Binder edits against RnfABCDGE type electron transport complex subunit B

A phenylalanine set in a largely nonpolar loop marks this site on RnfABCDGE type electron transport complex subunit B from Nevskia. Acidic residues and several helical arginines complete the surface.

Target sequence: MNGVAIADLITRLDALLPQTQCRRCGFDGCRPYAEALANNSTTLNRCPPGGLATITALAAALDQTPLSPDPTVWPDDAPLTKDQALIQTIAVIDETRCIGCYKCVLVCPVDAILGAPKFLHVVIDEDCSGCDLCLPPCPVDCIALEVRPAALTPAAAMAERWRKLHERRKVRLAREREQRDEARRLRRGEVLAAQAKEIDIGAAIARARLRRQQTRP

Starting 67-residue minibinder: QLSYPERVVLKALELVKKQSKRLGRPIEVPEELIKFIFKRASNDDYEEAEKLYKLFLKQKKKLKESQ

Modelled complex:
């Protein structure tokens, strides 16, 4: 399969995924899982948020036989729909216990958490994908899961928004890395310039001493 | 009725109020902290973050006048 055909397949497979971005499949997002599927390096039964419907859709796109859910990836105790998909949730921060440590903000794959260091945090519930990645980092365990409220847009209609939010996050992280690398390069340039000035000062002192010796007589 | 940016701004106003209640006193939230919050909400789109901040100031003034 040529590079254009595999890129098209990746995009098609990614479009079939729920975009929860939960990393339960073992990959760093839904698109990496789709890439692994297109390259025959994983199995099509590793997405608990998508359930059996997602397995069936991936199988059709890959011209493969559907598989039963992978027991190493499906959680043992989490409630499931009849389609064996994870029950959709949102994260809710207990404002009386939050210490503003910022760790949940940094790990949110769709940037749904509003907050600042040492300041109270809140989840933008309409943007929350229900991935649960924010729970383990919380040092005070102040984040709870609630069933996704019926007043919010159904999770089935949110995939494109979650994919877009996740992609924007990737662009942000890349920009932040570039900014750190540039700052590192500029600081190295400042150190080299300071070293060059020290050398020049030393040479000026030596020349001044030689001039005084030459003019003494 | 409310747009998505308006809903985000109202959550930020509510967050400031909840922080003040938790501390037991009115707080003067620094401009830089509010901008930091909106920079994050806009995924480091500074133009969008500035729009959110201006909307925040407008909604904060509107809420104060209704009290």
């Amino acid at each position: 399969m040529n590079g254009v055909a595999i890129a098209d397949l990746i995009t098609r497979l990614d479009a079939l995924l729920p975009q929860t971005q939960c990393r339960r499949c073992g990959f760093d997002g839904c698109r990496p899982y789709a890439e692994a599927l297109a390259n025959n390096s994983t199995t099509l039964n590793r997405c608990p948020p998508g359930g059996l419907a997602t397995i069936t859709a991936l199988a059709a796109a890959l011209d493969q036989t559907p598989l039963s859910p992978d027991p190493t990836v499906w959680p043992d105790d989490a409630p499931l729909t009849k389609d064996q998909a994870l029950i959709q949730t949102i994260a809710v921060i207990d404002e009386t216990r939050c210490i503003g440590c910022y760790k949940c903000v940094l790990v949110c794959p769709v940037d749904a958490i509003l907050g600042a260091p040492k300041f109270l945090h809140v989840v933008i519930d309409e943007d929350c994908s229900g991935c649960d990645l924010c729970l383990p980092p919380c040092p005070v365990d102040c984040i709870a899961l609630e069933v996704r409220p019926a007043a919010l847009t159904p999770a089935a209609a949110m995939a494109e928004r979650w994919r877009k939010l996740h992609e924007r996050r990737k662009v942000r992280l890349a920009r932040e890395r570039e900014q750190r690398d540039e700052a590192r390069r500029l600081r190295r340039g400042e150190v080299l310039a300071a070293q060059a000035k020290e050398i020049d000062i030393g040479a000026a002192i030596a020349r001044a001493r030689l001039r005084r010796q030459q003019t003494r007589p | 009725q409310l747009s998505y940016p308006e809903r985000v701004v109202l959550k930020a106003l509510e967050l400031v109020k909840k922080q003040s209640k938790r501390l037991g006193r009115p707080i003067e939230v620094p401009e830089e902290l509010i901008k930091f919050i909106f920079k994050r909400a806009s995924n480091d789109d500074y133009e969008e973050a500035e729009k959110l901040y201006k909307l925040f100031l407008k909604q904060k003034k509107k809420l104060k006048e209704s009290q």

All structures and binding outcomes were computed, not measured. Each round edited the best design so far, called the reference. Residues named with numbers of 95 and above are the target's, and the rest are the binder's.

Round 1 introduced R7V, K11Y and V16S into the first helix. Arg7 and Lys11 had formed salt bridges with target Glu126 and Asp125, respectively, while Val16 grazed Phe119. The predicted effect was negative. Val7 scarcely reached Ile124 and Tyr11 hydrogen-bonded to Asp125, suggesting that neutral side chains served this acidic patch less well.

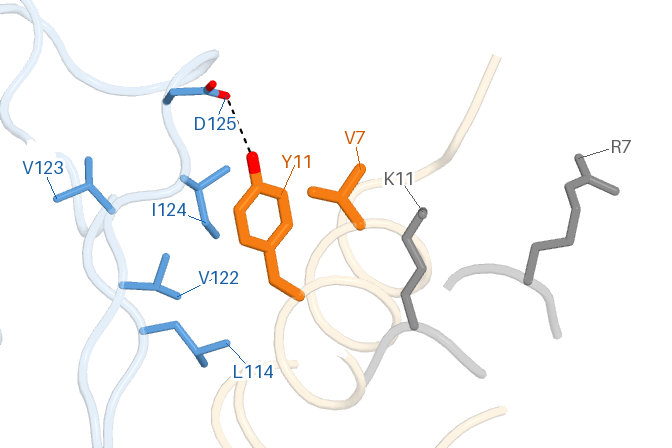
K11Y and R7V (old side chains gray, new orange) near target Ile124 and Asp125 (blue), with the old binder superposed on the new pose. The close-ups each come from a single predicted structure, whose polar contacts are dashed; a bond that most other predictions lack is treated as absent in the text.

Round 2 combined K21R, D44G and Y46E. Only Asp44, in a loop, had touched the target, lying against Arg172 and near Glu176. The variant was expected to be a stronger binder and became the reference. In a shifted pose, Arg21 paired with Glu95, Tyr4 moved onto Leu165 and Arg168, and Gly44 and Glu46 made no lasting contact. The added salt bridge and relief of repulsion from Glu176 may both have contributed.

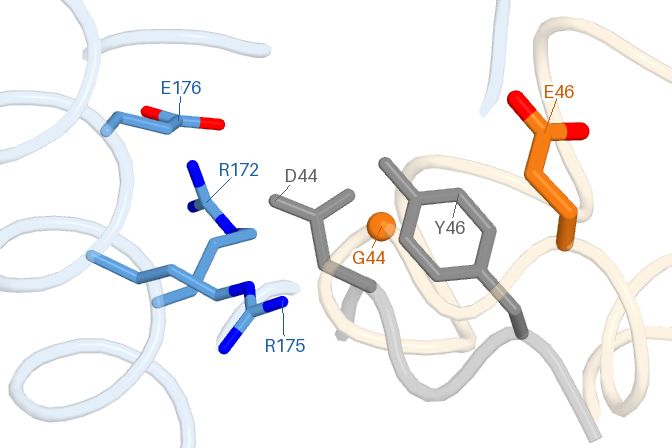
D44G and Y46E, with target Arg172, Arg175 and Glu176.

Round 3 tested Y4K, K11Y and N43Q. Tyr4 had also hydrogen-bonded to the target's Asp111 backbone, Lys11 lay along Leu114 and Val122 through Ile124, and Asn43 touched Arg172. The set was computed to be unfavorable. Tyr11 bonded to Asp125 and Gln43 to Asp111, while Lys4 paired with Asp127 close to Arg161. These polar contacts probably did not repay the lost packing.

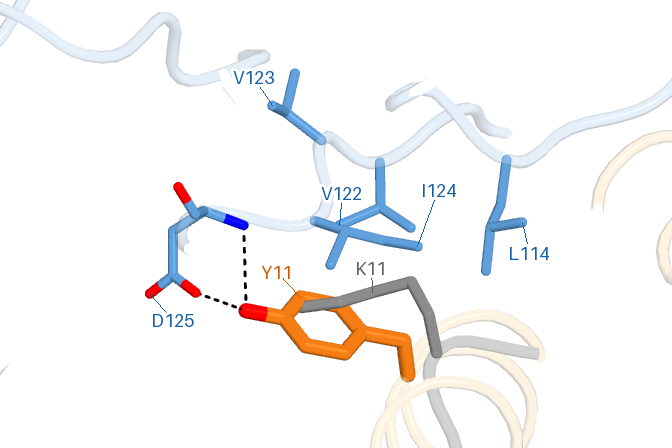
K11Y beside target Leu114 and Val122 through Asp125.

Round 4 made V8I, R40M and A41W. Val8 had touched target Leu114, and the Ala41 backbone bonded to Arg168. Arg40, in the second helix, had a salt bridge to Asp111 and hydrogen bonds to Tyr102 and the Val105 backbone. A weaker binder was expected. The pose moved, Ile8 met Ile124, and positions 40 and 41 disengaged, plausibly because methionine cannot sustain arginine's polar network.

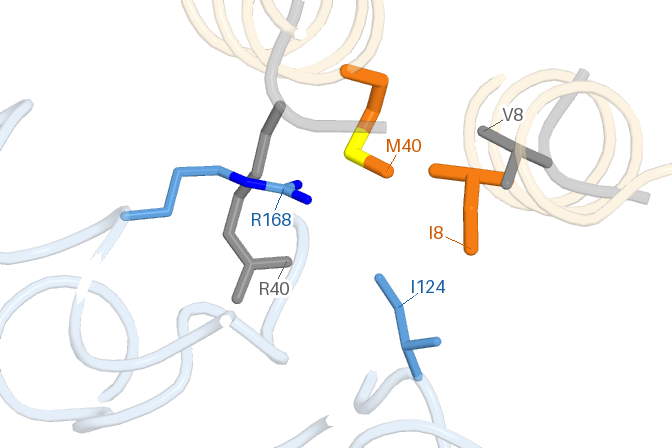
R40M and V8I with target Ile124 and Arg168, the old binder superposed on the new pose.

In round 5, Y4W, R7Y and R40Q replaced residues that had engaged target Leu165, Asp127 and Asp111, respectively. The predicted effect was strongly negative. Trp4 and Tyr7 hydrogen-bonded to Asp127 and Asp125, and Gln40 kept only Tyr102. Losing the salt bridges of both arginines was a likely cause.

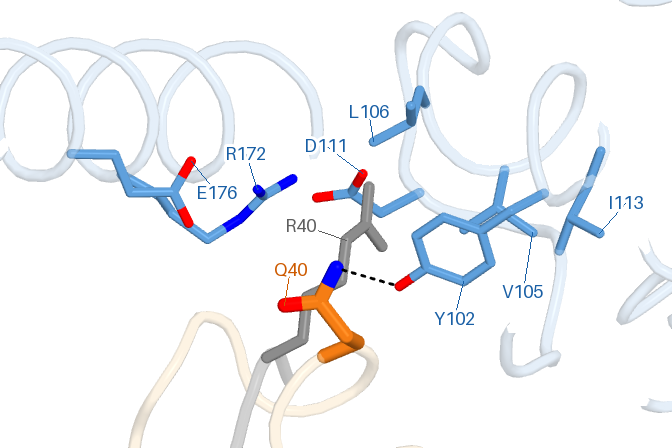
R40Q near target Tyr102, Val105 and Asp111.

Round 6 applied L23S, E65K and S66E at positions without persistent target contact. The predicted effect was neutral, and the edits were not retained. The new side chains also stayed clear of the target, which presumably explained the tolerance.

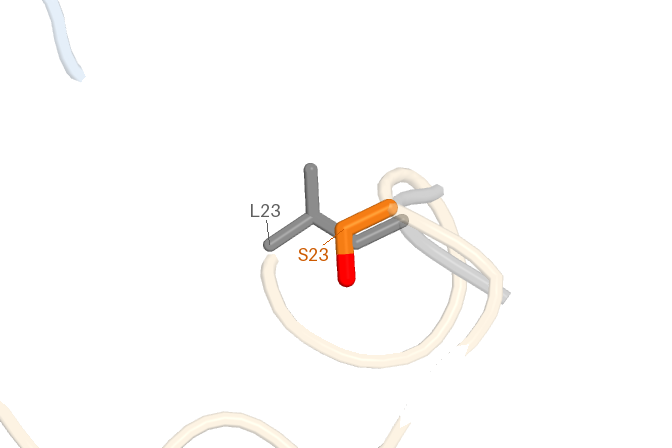
L23S, with no target residue near enough to draw.

Round 7 brought Y4D, R7T and V8I to residues that had rested on target Leu165 and Arg168, Asp127 and Arg161, and Leu114, respectively. The variant was expected to be a much weaker binder. The pose shifted, Asp4 and Thr7 lost contact, and Ile8 only brushed the surface. Shorter side chains at 4 and 7 apparently could not anchor this end of the helix.

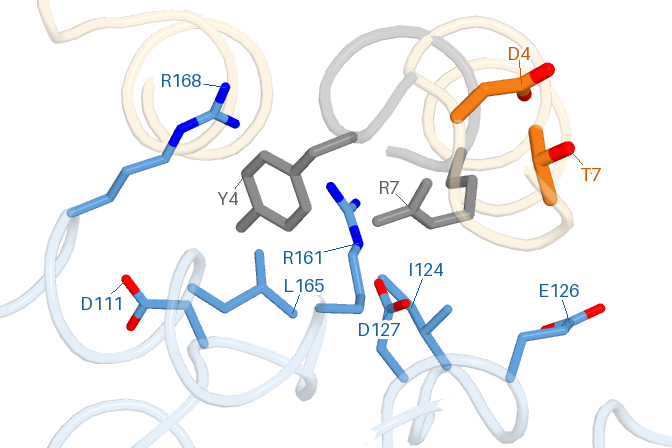
R7T and Y4D with target Asp127, Arg161, Leu165 and Arg168.

Round 8 comprised F36H, K54R and K62E. Phe36 had lain against target Tyr102, Ala116 and Pro117, whereas both third-helix lysines were outside the interface. Computed binding was essentially unchanged, and the reference stood. His36 hydrogen-bonded to Tyr102, perhaps offsetting the lost nonpolar contact.

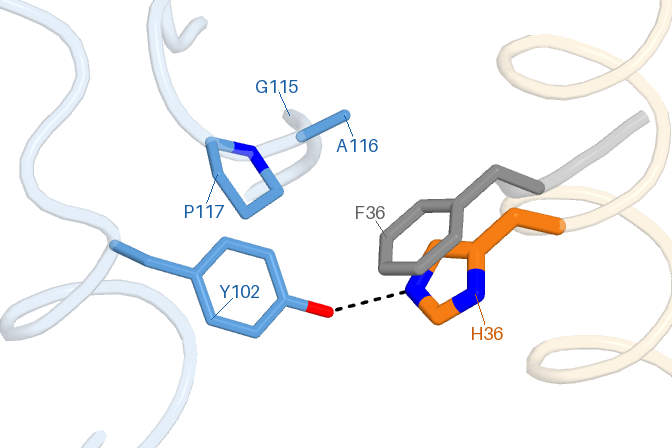
F36H beside target Tyr102, Ala116 and Pro117.

Round 9 joined K11R, L15G and R40H. Lys11 and Leu15 had shared target Val122, and Arg40 held Asp111. These edits were computed to be highly unfavorable. The binder repositioned, with Arg11 turned toward Asp127, Gly15 detached and His40 touching only Arg172. Besides removing packing, glycine may have destabilized the helix.

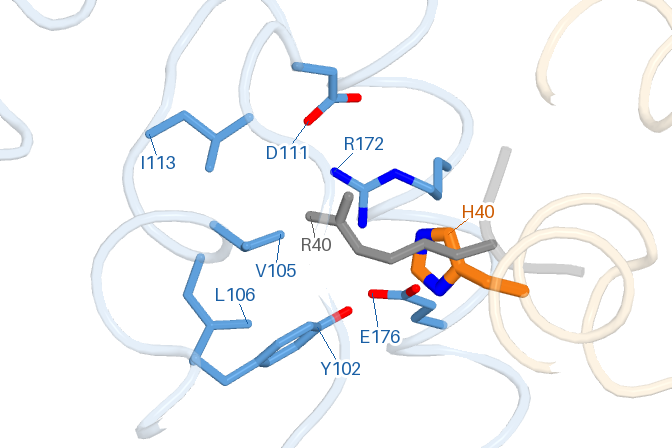
R40H near target Tyr102, Asp111 and Arg172.

Round 10 examined Q1E, K18S and I37L. Gln1 had bonded to target Arg161, Lys18 paired with Glu95 and touched Leu120, and Ile37 met Gly115. The predicted effect was negative. Although Glu1 paired with Arg161 and Leu37 added Leu114, Ser18 offered Glu95 only a hydrogen bond, and Arg21 also lost its bridge there. Poorer charge pairing at Glu95 may have outweighed the gains.

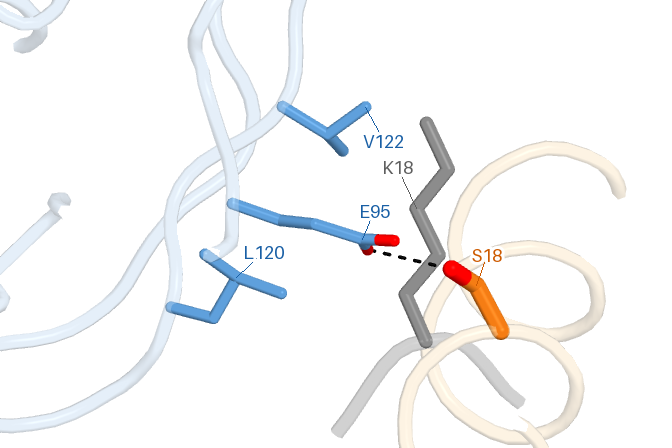
K18S with target Glu95, Leu120 and Val122.

Round 11 involved V8A, L33I and A41D. Val8 had contacted target Leu114, Leu33 covered Ala116 and Phe119, and Ala41 bonded through its backbone to Arg168. A much weaker binder was expected. Asp41 kept that bond, but Ala8 hardly reached Leu114, Ile33 lost Ala116, and Arg40 lost its bond to Tyr102. These modest changes did not fully explain so large an effect.

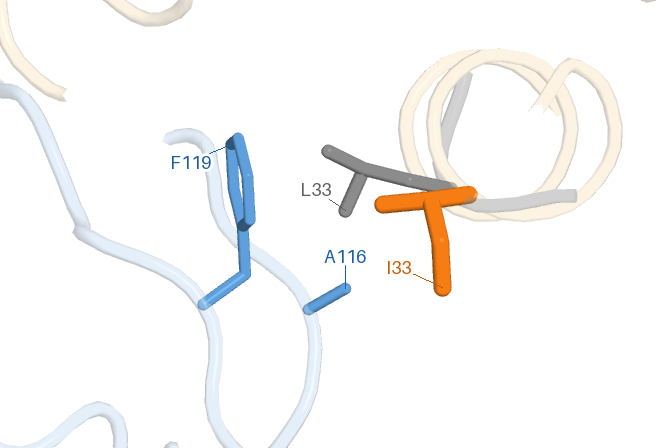
L33I beside target Ala116 and Phe119.

In round 12, V8A, L15F and R40K altered the partners of target Leu114, Val122 and Asp111, respectively. The combination was computed to be unfavorable. Ala8 retained Leu114, and Phe15 added Glu95 and Leu120. Lys40 preserved the salt bridge but not the bonds to Tyr102 and Val105, suggesting that charge alone could not replace arginine's branched array of hydrogen-bond donors.

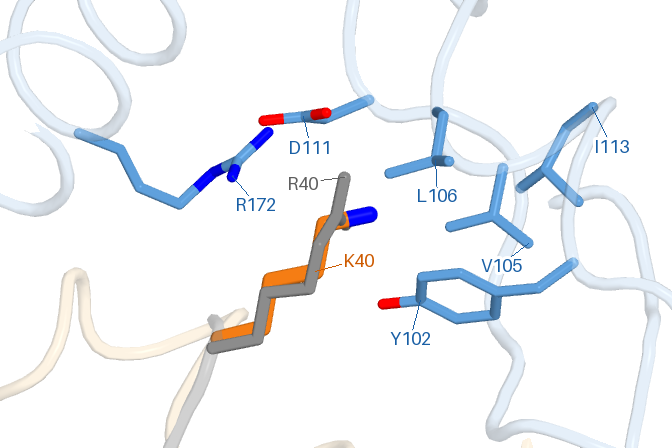
R40K near target Tyr102, Val105 and Asp111.

Round 13 placed R7W, K11F and L15F along the first helix, where the original residues had contacted target Asp127 and the Val122 to Ile124 stretch. The predicted effect was strongly negative. No reliable arrangement of the complex emerged, so crowding and lost charge remained conjectures.

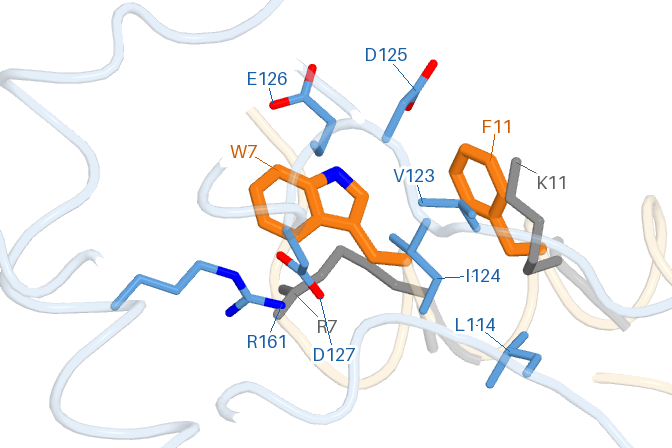
K11F and R7W with target Leu114, Ile124 and Asp127.

Round 14 used Y4V, L15F and R40L. Tyr4 and Arg40 had both bonded to target Asp111, and Leu15 touched Val122. The edits were computed to be very unfavorable. The binder could not be placed with confidence, possibly because valine and leucine side chains cannot form those bonds.

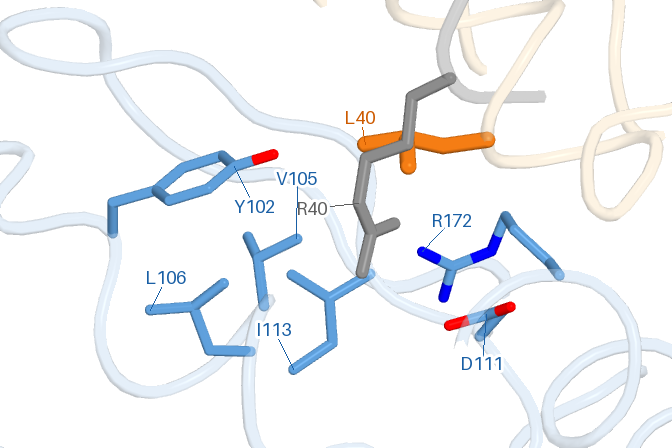
R40L with target Tyr102, Val105 and Asp111.

Round 15 introduced V8N, L33W and F36W. The old residues had covered target Tyr102 and parts of the loop from Leu114 to Phe119. The variant was expected to be a weaker binder. Asn8 still met Leu114 and both tryptophans added hydrogen bonds, but the pose changed, and Arg7 and Lys11 lost packing. The larger rings may have displaced the first helix.

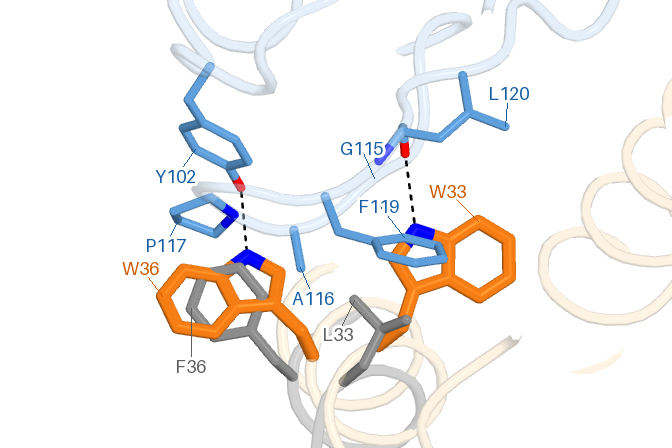
F36W and L33W beside target Tyr102, Ala116 and Phe119.

Round 16 tested L15Y, R21N and R40E. Leu15 had touched target Val122, and the arginines paired with Glu95 and Asp111, respectively. The predicted effect was large and negative. Tyr15 added Leu120, but Asn21 disengaged and Glu40 sat near Glu176 without arginine's bonds. Repulsion probably compounded the loss of salt bridges.

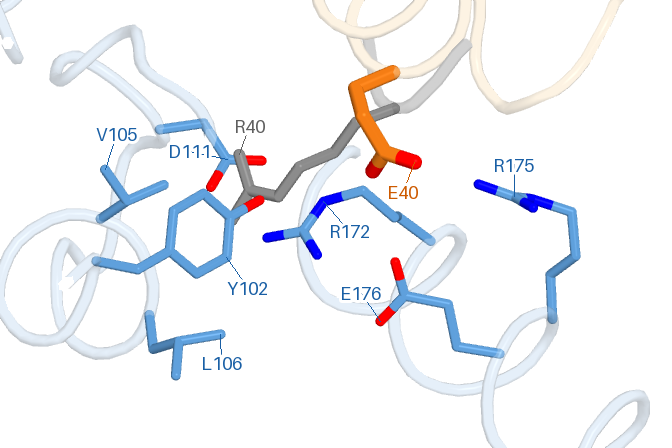
R40E with target Asp111, Arg172 and Glu176.

Round 17 combined R22K, E31G and F36H. Arg22 had bonded to the backbones of target Glu95 and Cys98, loop residue Glu31 had no stable partner, and Phe36 touched Tyr102, Ala116 and Pro117. The set was computed to be favorable and was retained. Lys22 kept the Cys98 bond, Gly31 remained free, and Leu15 gained Leu120 and His121. His36 both hydrogen-bonded to and lay against Tyr102, which may have helped, although its presence in neutral round 8 argued against crediting it alone.

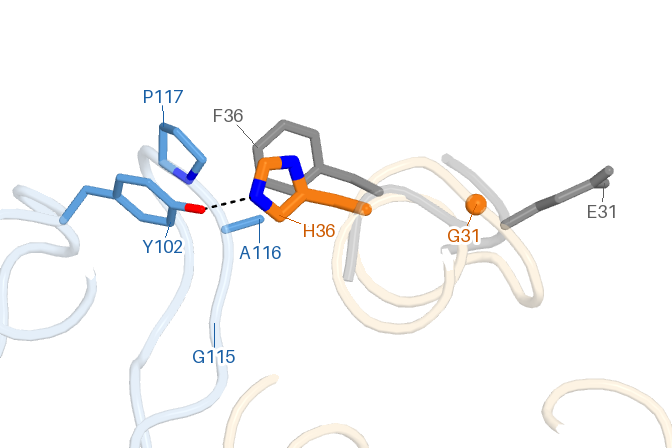
F36H and E31G, with target Tyr102, Ala116 and Pro117.

The best design carried K21R, D44G and Y46E from round 2 and R22K, E31G and F36H from round 17. It was expected to be a much stronger binder than the start, and its interface was predicted with confidence.

Final sequence: QLSYPERVVLKALELVKKQSRKLGRPIEVPGELIKHIFKRASNGDEEEAEKLYKLFLKQKKKLKESQ

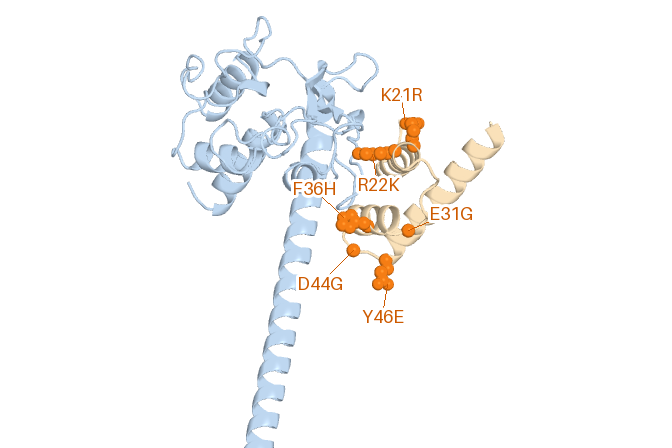
The final complex, with the target pale blue, the binder pale orange and side chains differing from the start as orange spheres.

Because edits always came in groups, preferences at single positions were inferred. In the first helix, the predictions favored tyrosine at 4 against target Leu165 and Arg168, arginine at 7 for Asp127, and lysine at 11 along Leu114 and Val122 through Ile124. They also favored leucine at 15 near Leu120 and positive charges at 18 and 21 for Glu95, with Gln19 and Lys22 bonding to the target backbone. In the second helix, Leu33 and Ile37 supplied aliphatic cover for the Phe119 loop, histidine or phenylalanine at 36 suited Tyr102, and arginine at 40 linked Tyr102, Val105 and Asp111. The predictions disfavored every set that replaced Tyr4, Arg7, Val8, Lys11, Leu15 or Arg40, and argued against tryptophans at 33 and 36 together and against acidic side chains near target Glu176.